Biochemist: The target is large ribosomal subunit protein uL14 from Nautilia profundicola: MIQPFTRLKVADNSGAKEIMCIKVLGGSKRRYASVGDIIVASVKKALPNGKIKKGQVVKAVIVRTKKEVQRENGSLIRFDDNAAVIIDAKKEPIGTRIFGPIAREVRYEGFQKITSLAPEVL

The starting nanobody, numbered sequentially along its chain, is: QLQLVESGGGLVQAGGSMRLSCAASGFNDNTIIGWHRQAPGKQRELVAKIFGDTTDVDDSVKGRFTISRDNTKNTVYLQMNSLKVEDTAVYYCAALDFRGGYASEYWGQGTQVTVSS

This is the structural model for those sequences.
């Protein structure tokens, strides 16, 4: 489950490697975030000399979760990790490459560029 | 630097109650405070959090634990009722403080809670 204190891998080449959720966006009293949701996070690991620095506050969209996501046909999908892609204020990816599979819900939430850069959309 | 001091832990019989306190040198509107616990041999888990007026407790303790804040004392409380032996753990107060585009994570030293049968 994605909530404050949850750590996530960064699934892009933005320079951030790991983030920790600070806040789930999308309304008062929202408990958890899932694929396609936006979080505010702090950078916990980053490449040296990159534009994104350790400790920096960023926005990210969740692209994979370990927690099962139920689809309309009743099927469940889950991933091996919790992962997110760093976005700017205009909700555009900062990186140019996406690593690993992306949940299709990310496209439905309006992140078509992210899904177009991904090697696989599940 | 934000300093967190937990207090209120100890030994209690099953079915009893206990209140933990987390005093800080200064919470602000951008500070998220969480109570975590770590039982022997287990991973540390978030059991309750508070941000502004919004509170949440984990489903495993819902109805038994309550988190609250007294802003005049810069203190966050964890009220634990109907305690069970499986609630035995070291309880940690943690804060996420974010301002100026950067965030910091702070942890207290922990307080032991032991629930005897």

Structural biologist: All the structures and binding effects here are computed predictions rather than measurements.

Biochemist: The first variant is G101->N in CDR3, where the glycine makes a backbone-to-backbone hydrogen bond with target V57. Is it predicted to bind better or worse than the start?

Structural biologist: Neither, it's about the same, so the start remains the incumbent. Asparagine keeps the bond, which probably explains the tolerance: main-chain pairing needs no particular side chain.

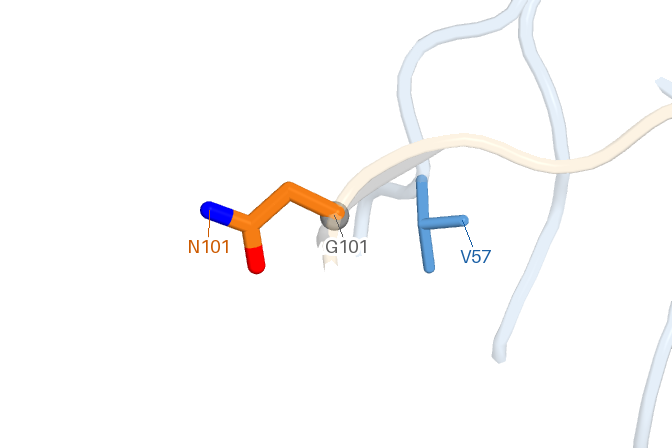
G101->N beside target V57, with the old residue gray, the new one orange and the target blue. Here and below, any dashes link polar atoms that lie close in one sampled model; only those that persist from model to model count as bonds in the text.

Biochemist: Should I32->F + V57->W + A94->S be avoided? Binder I32 rests on target I22, binder V57 has a backbone hydrogen bond to target R31, and binder A94 touches target F5.

Structural biologist: Yes, predicted binding drops sharply, and the start stays. The complex is too uncertain to read contacts from. Bulky aromatics might crowd the interface, or serine might suit target F5 poorly, but no single substitution can be blamed.

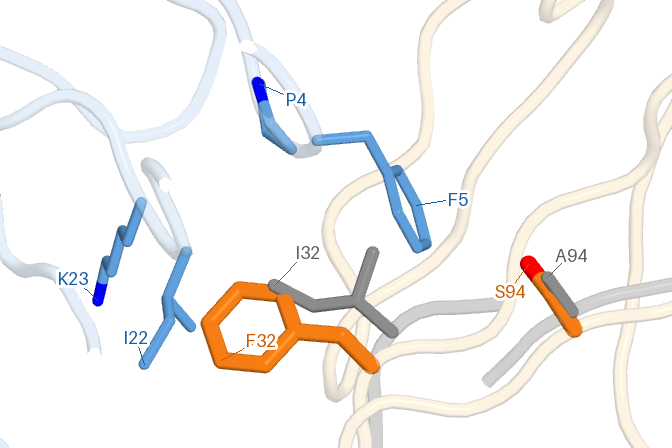
I32->F and A94->S with target P4, F5, I22 and K23.

Biochemist: N28 in CDR1 has no lasting contact with the target. Should N28->T go into affinity maturation?

Structural biologist: It's optional; modelled binding seems unaffected, and the incumbent stands. Threonine makes no consistent contact either. A hydrogen bond appears between binder T54 and target K29, without evident benefit.

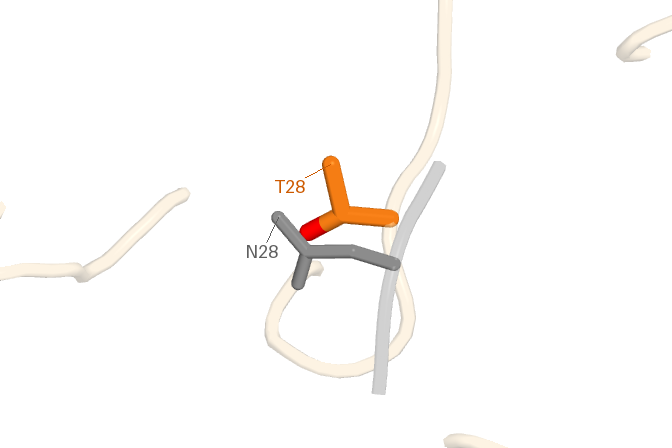
N28->T, with no target residue close enough to show.

Biochemist: Is I32->L alone likely to hurt, given that this CDR1 isoleucine lies against target I22?

Structural biologist: No, the predicted interaction stays about the same, so isoleucine remains. Leucine lies against target P4 and F5 instead, apparently trading one hydrophobic contact for others of similar worth.

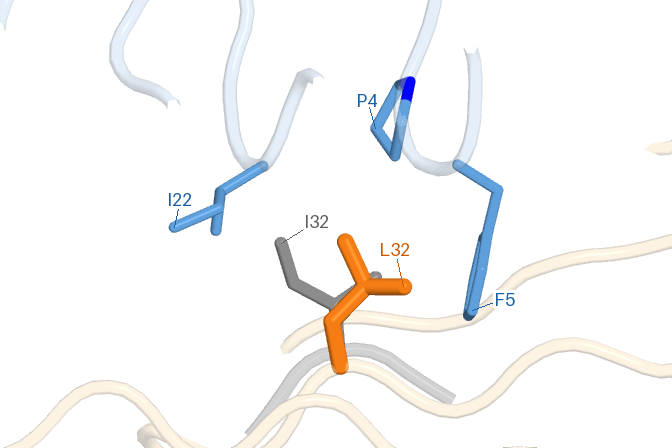
I32->L among target P4, F5 and I22.

Biochemist: Judge V57->D in CDR2, where the valine's backbone bonds to target R31. Does binding drop?

Structural biologist: No, it holds steady in the prediction, and the incumbent is unchanged. The aspartate only grazes target R31, while binder D56 stops packing against that arginine and binder D59 loses its salt bridge to it. The contacts don't explain why those losses cost so little.

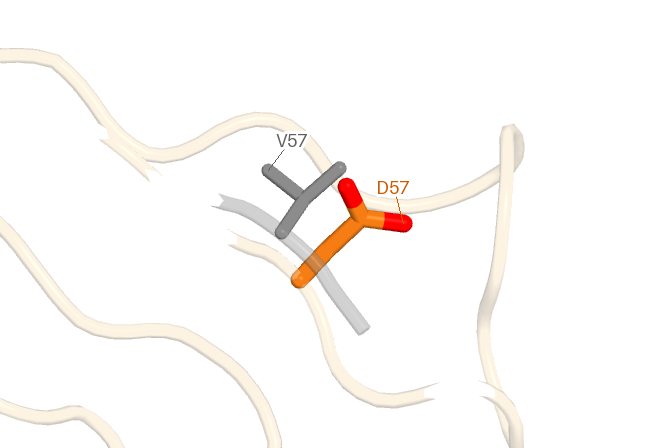
Binder V57->D, with no target residue near enough to draw.

Biochemist: I'm deciding whether to order A103->F. This CDR3 alanine pairs its backbone with that of target G55. Is the variant better or worse?

Structural biologist: Worse; predicted binding drops, so alanine stays. Phenylalanine reaches target I22 and V57, but the G55 bond disappears, and binder I32 and K49 lose their packing on target I22 and P4, respectively. The ring probably needs enough room to shift the binder.

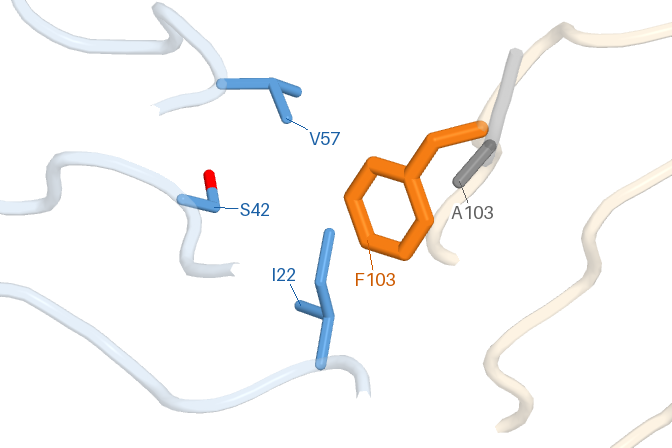
A103->F near target I22, S42 and V57, with the old binder laid onto the new pose.

Biochemist: F98 in CDR3 sits against target I22. Should F98->I be avoided?

Structural biologist: No, it slightly boosts predicted binding, and this variant becomes the incumbent. Isoleucine touches the same residue. A smaller aliphatic side chain may fit there more comfortably than a ring, though the contacts alone don't show why.

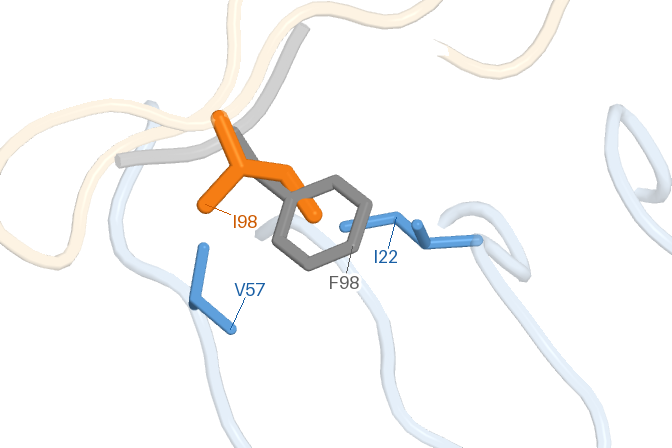
F98->I beside target I22 and V57.

Biochemist: With binder I98 in place, should I32->L go into affinity maturation? The isoleucine at 32 still touches target I22.

Structural biologist: Yes; it seems to boost modelled binding, and it joins I98 in the incumbent. Leucine now spans target P4, F5 and I22, and binder F51 also gains contact with I22. Earlier, leucine gives up I22 to reach the other two, so the smaller residue at binder position 98 may let it cover the whole patch.

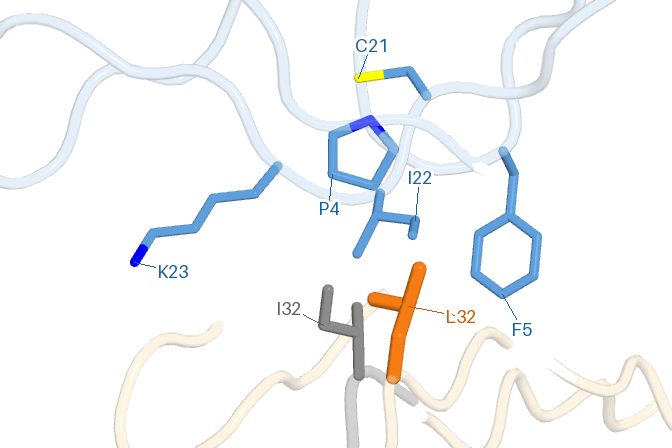
I32->L with target P4, F5, I22 and K23.

Biochemist: D56 in CDR2 leans on target R31 and forms a salt bridge with it. Is D56->E likely to hurt?

Structural biologist: Yes, it is predicted to hurt, so aspartate stays. Glutamate keeps both contacts, but hydrogen bonds are lost between binder K49 and target Q3, and between the binder's V57 backbone and target R31. The extra methylene plausibly preserves the charge pair at the cost of displacing its neighbours.

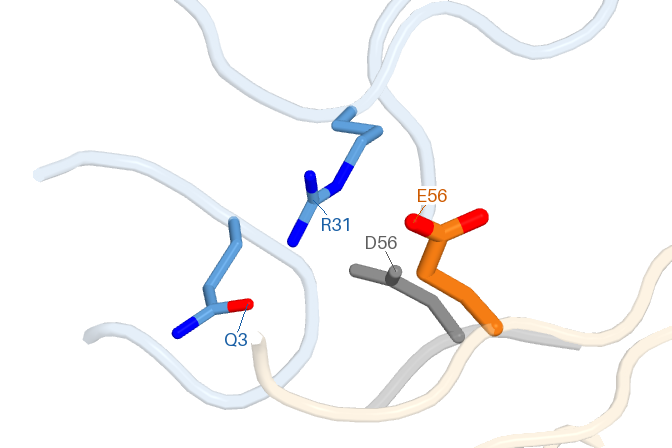
D56->E with target Q3 and R31.

Biochemist: Judge G101->N on this incumbent, where glycine still pairs with the backbone of target V57. Does binding drop?

Structural biologist: No, computed binding holds steady, and the variant isn't kept. The backbone bond persists. Binder L96 gains target I22 as binder L32 loses it, and binder L46 and L96 come off target F5, apparently with little net effect.

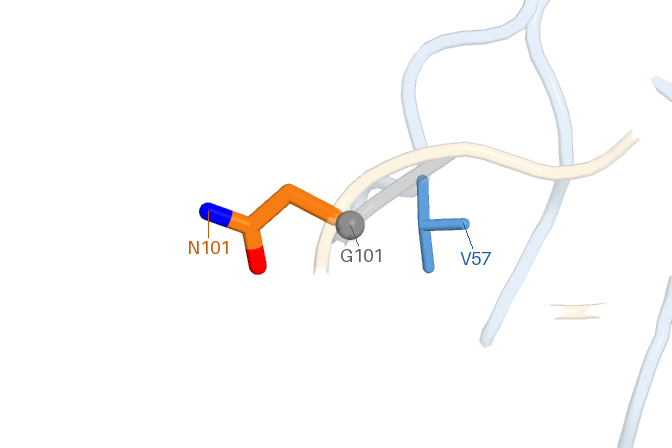
G101->N next to target V57.

Biochemist: F51 in CDR2 contacts target I22 and K23. Would F51->R bind better or worse than the incumbent?

Structural biologist: Neither, the prediction is about the same, and phenylalanine stays. Arginine hydrogen-bonds to the backbone of target I22 and still lies along K23. Its long stem and polar tip may together make up for the ring, although nearby packing shifts too.

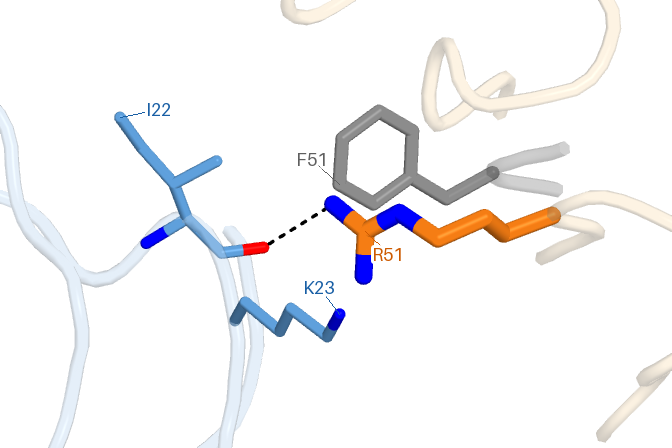
F51->R against target I22 and K23.

Biochemist: Should N28->T + L96->I + G101->N be avoided? Binder N28 has no stable contact, L96 in CDR3 covers target F5 and M20, and binder G101 pairs with target V57.

Structural biologist: No, the combination slightly boosts predicted binding, and all three enter the incumbent. Binder I96 adds target I22 to F5 and M20, while the asparagine keeps the backbone bond and the threonine finds no partner. The broader hydrophobic contact could contribute, but this variant can't apportion credit.

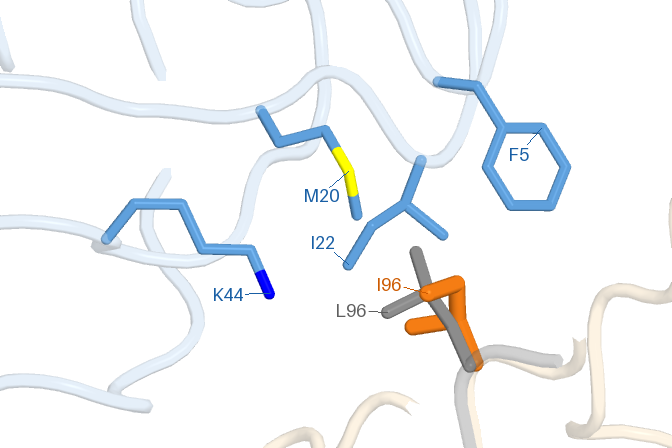
L96->I with target F5, M20, I22 and K44.

Biochemist: Should A103->Q go into affinity maturation? The alanine's contact is still its backbone bond to target G55.

Structural biologist: No; it seems to undermine modelled binding severely, so alanine stays. Glutamine keeps that bond, touches target S42 and V57, and hydrogen-bonds to target K44, while binder F51 leaves target I22. Those contacts hardly explain so large a fall. Since phenylalanine also loses here, I infer that space is tight.

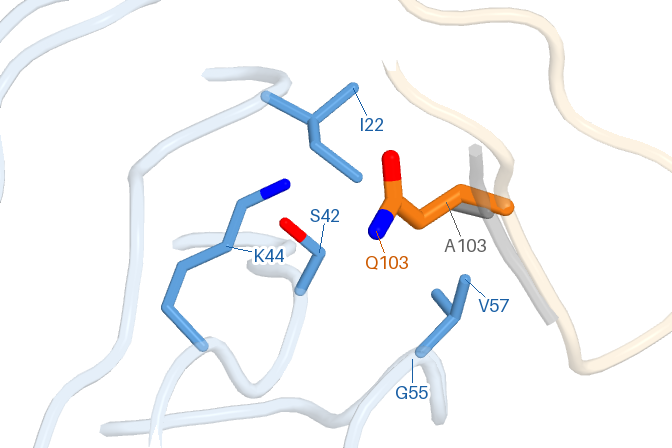
A103->Q among target I22, S42, K44, G55 and V57.

Biochemist: Binder L32 spans target P4, F5 and I22. Is the reversal, L32->I, likely to hurt?

Structural biologist: No, the interaction is expected to stay about the same, and leucine is retained. Isoleucine holds target F5 and I22 but misses P4, and binder F51 loses I22. Leucine's advantage thus appears to depend on the surrounding residues.

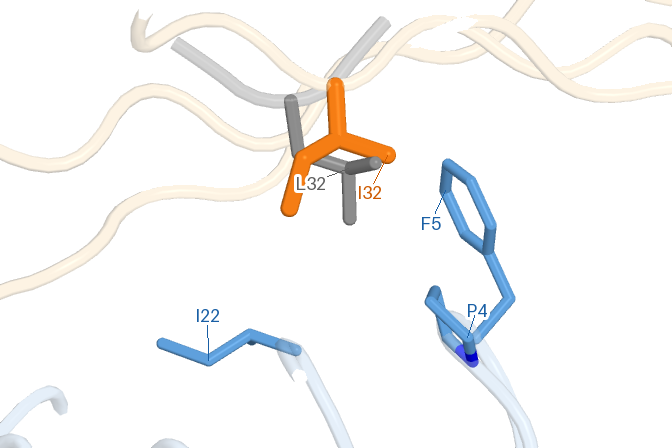
L32->I beside target P4, F5 and I22.

Biochemist: Judge K49->Y + I96->W + Y102->S. Binder K49 hydrogen-bonds to target Q3 and touches P4, binder I96 covers target F5, M20 and I22, and binder Y102 lies over target G55 and Q56. Does binding drop?

Structural biologist: Yes, it drops steeply in the prediction, and the incumbent stands. The new tyrosine keeps target P4 but loses Q3. Tryptophan leaves target F5, contacting M20, I22, S42 and K44 and hydrogen-bonding to S42. Serine merely brushes target G55, Q56 and V57, and binder E105 loses its salt bridge to target R7. Crowding and lost contacts may both matter, but the substitutions can't be separated.

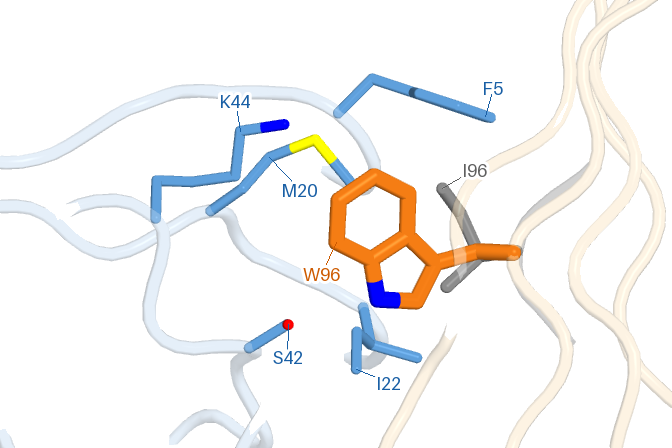
I96->W with target F5, M20, I22, S42 and K44.

Biochemist: Binder N101 pairs with the backbone of target V57. Is going back with N101->G better or worse?

Structural biologist: Neither, predicted binding is about the same, so asparagine stays. Glycine makes the same bond, and binder Y102 picks up target K53. Again the main chain seems to be what counts here.

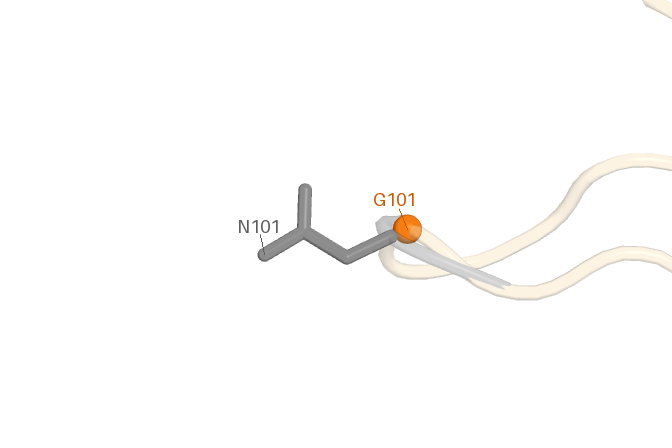
N101->G, with no target residue drawn.

Biochemist: Should I96->L be avoided? The isoleucine touches target F5, M20 and I22.

Structural biologist: Not necessarily; it's computed to be neutral, and isoleucine stays. Leucine keeps target F5 and M20 but not I22, and binder F51 loses target K23. Either isomer seems adequate, so the earlier triple substitution's small gain can't be assigned to this position alone.

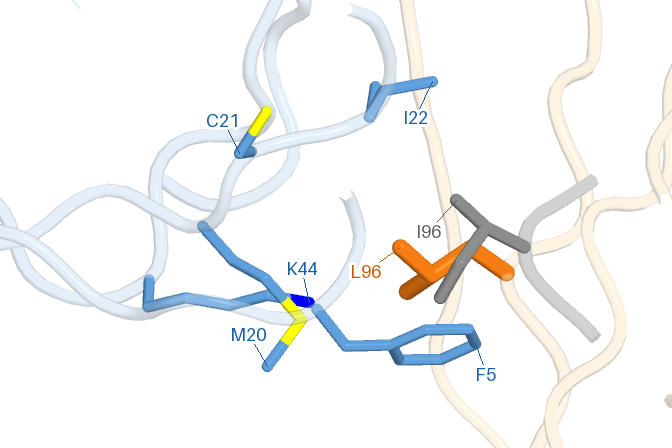
I96->L near target F5, M20, I22 and K44.

Biochemist: Which design is best overall?

Structural biologist: The one carrying N28->T + I32->L + L96->I + F98->I + G101->N. It is predicted to bind far better than the start, with a confidently modelled interface: QLQLVESGGGLVQAGGSMRLSCAASGFTDNTLIGWHRQAPGKQRELVAKIFGDTTDVDDSVKGRFTISRDNTKNTVYLQMNSLKVEDTAVYYCAAIDIRGNYASEYWGQGTQVTVSS

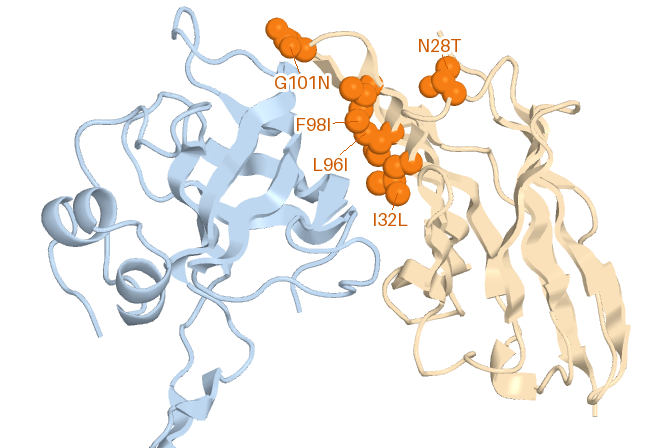
The final complex, with the target pale blue, the binder pale orange and side chains that differ from the start as orange spheres.

Biochemist: What does this target want from a binder?

Structural biologist: The predictions favor hydrophobic coverage of target P4 and the strand residues F5, M20 and I22. Medium aliphatic side chains at binder positions 32, 96 and 98 supply it, supported by H36, L46, F51 and A94. Isoleucine has a slight edge over phenylalanine at 98, leucine helps at 32 in one setting, and leucine or isoleucine serves at 96.

They also favor CDR3 backbone pairing with target V57 and G55, using glycine or asparagine at binder position 101 and a small alanine at 103, with Y102 packed between them. Around this, binder K49 bonds to target Q3, binder D56 and D59 pair with target R31, and binder E105 pairs with target R7 and K44, though the D59 bridge can be lost without evident cost.

They argue against enlarging binder A103, lengthening D56 to glutamate, and the two combinations that introduce several large aromatics. Extra contacts alone don't assure better predicted binding; the favored side chains fit while leaving the surrounding interface in place.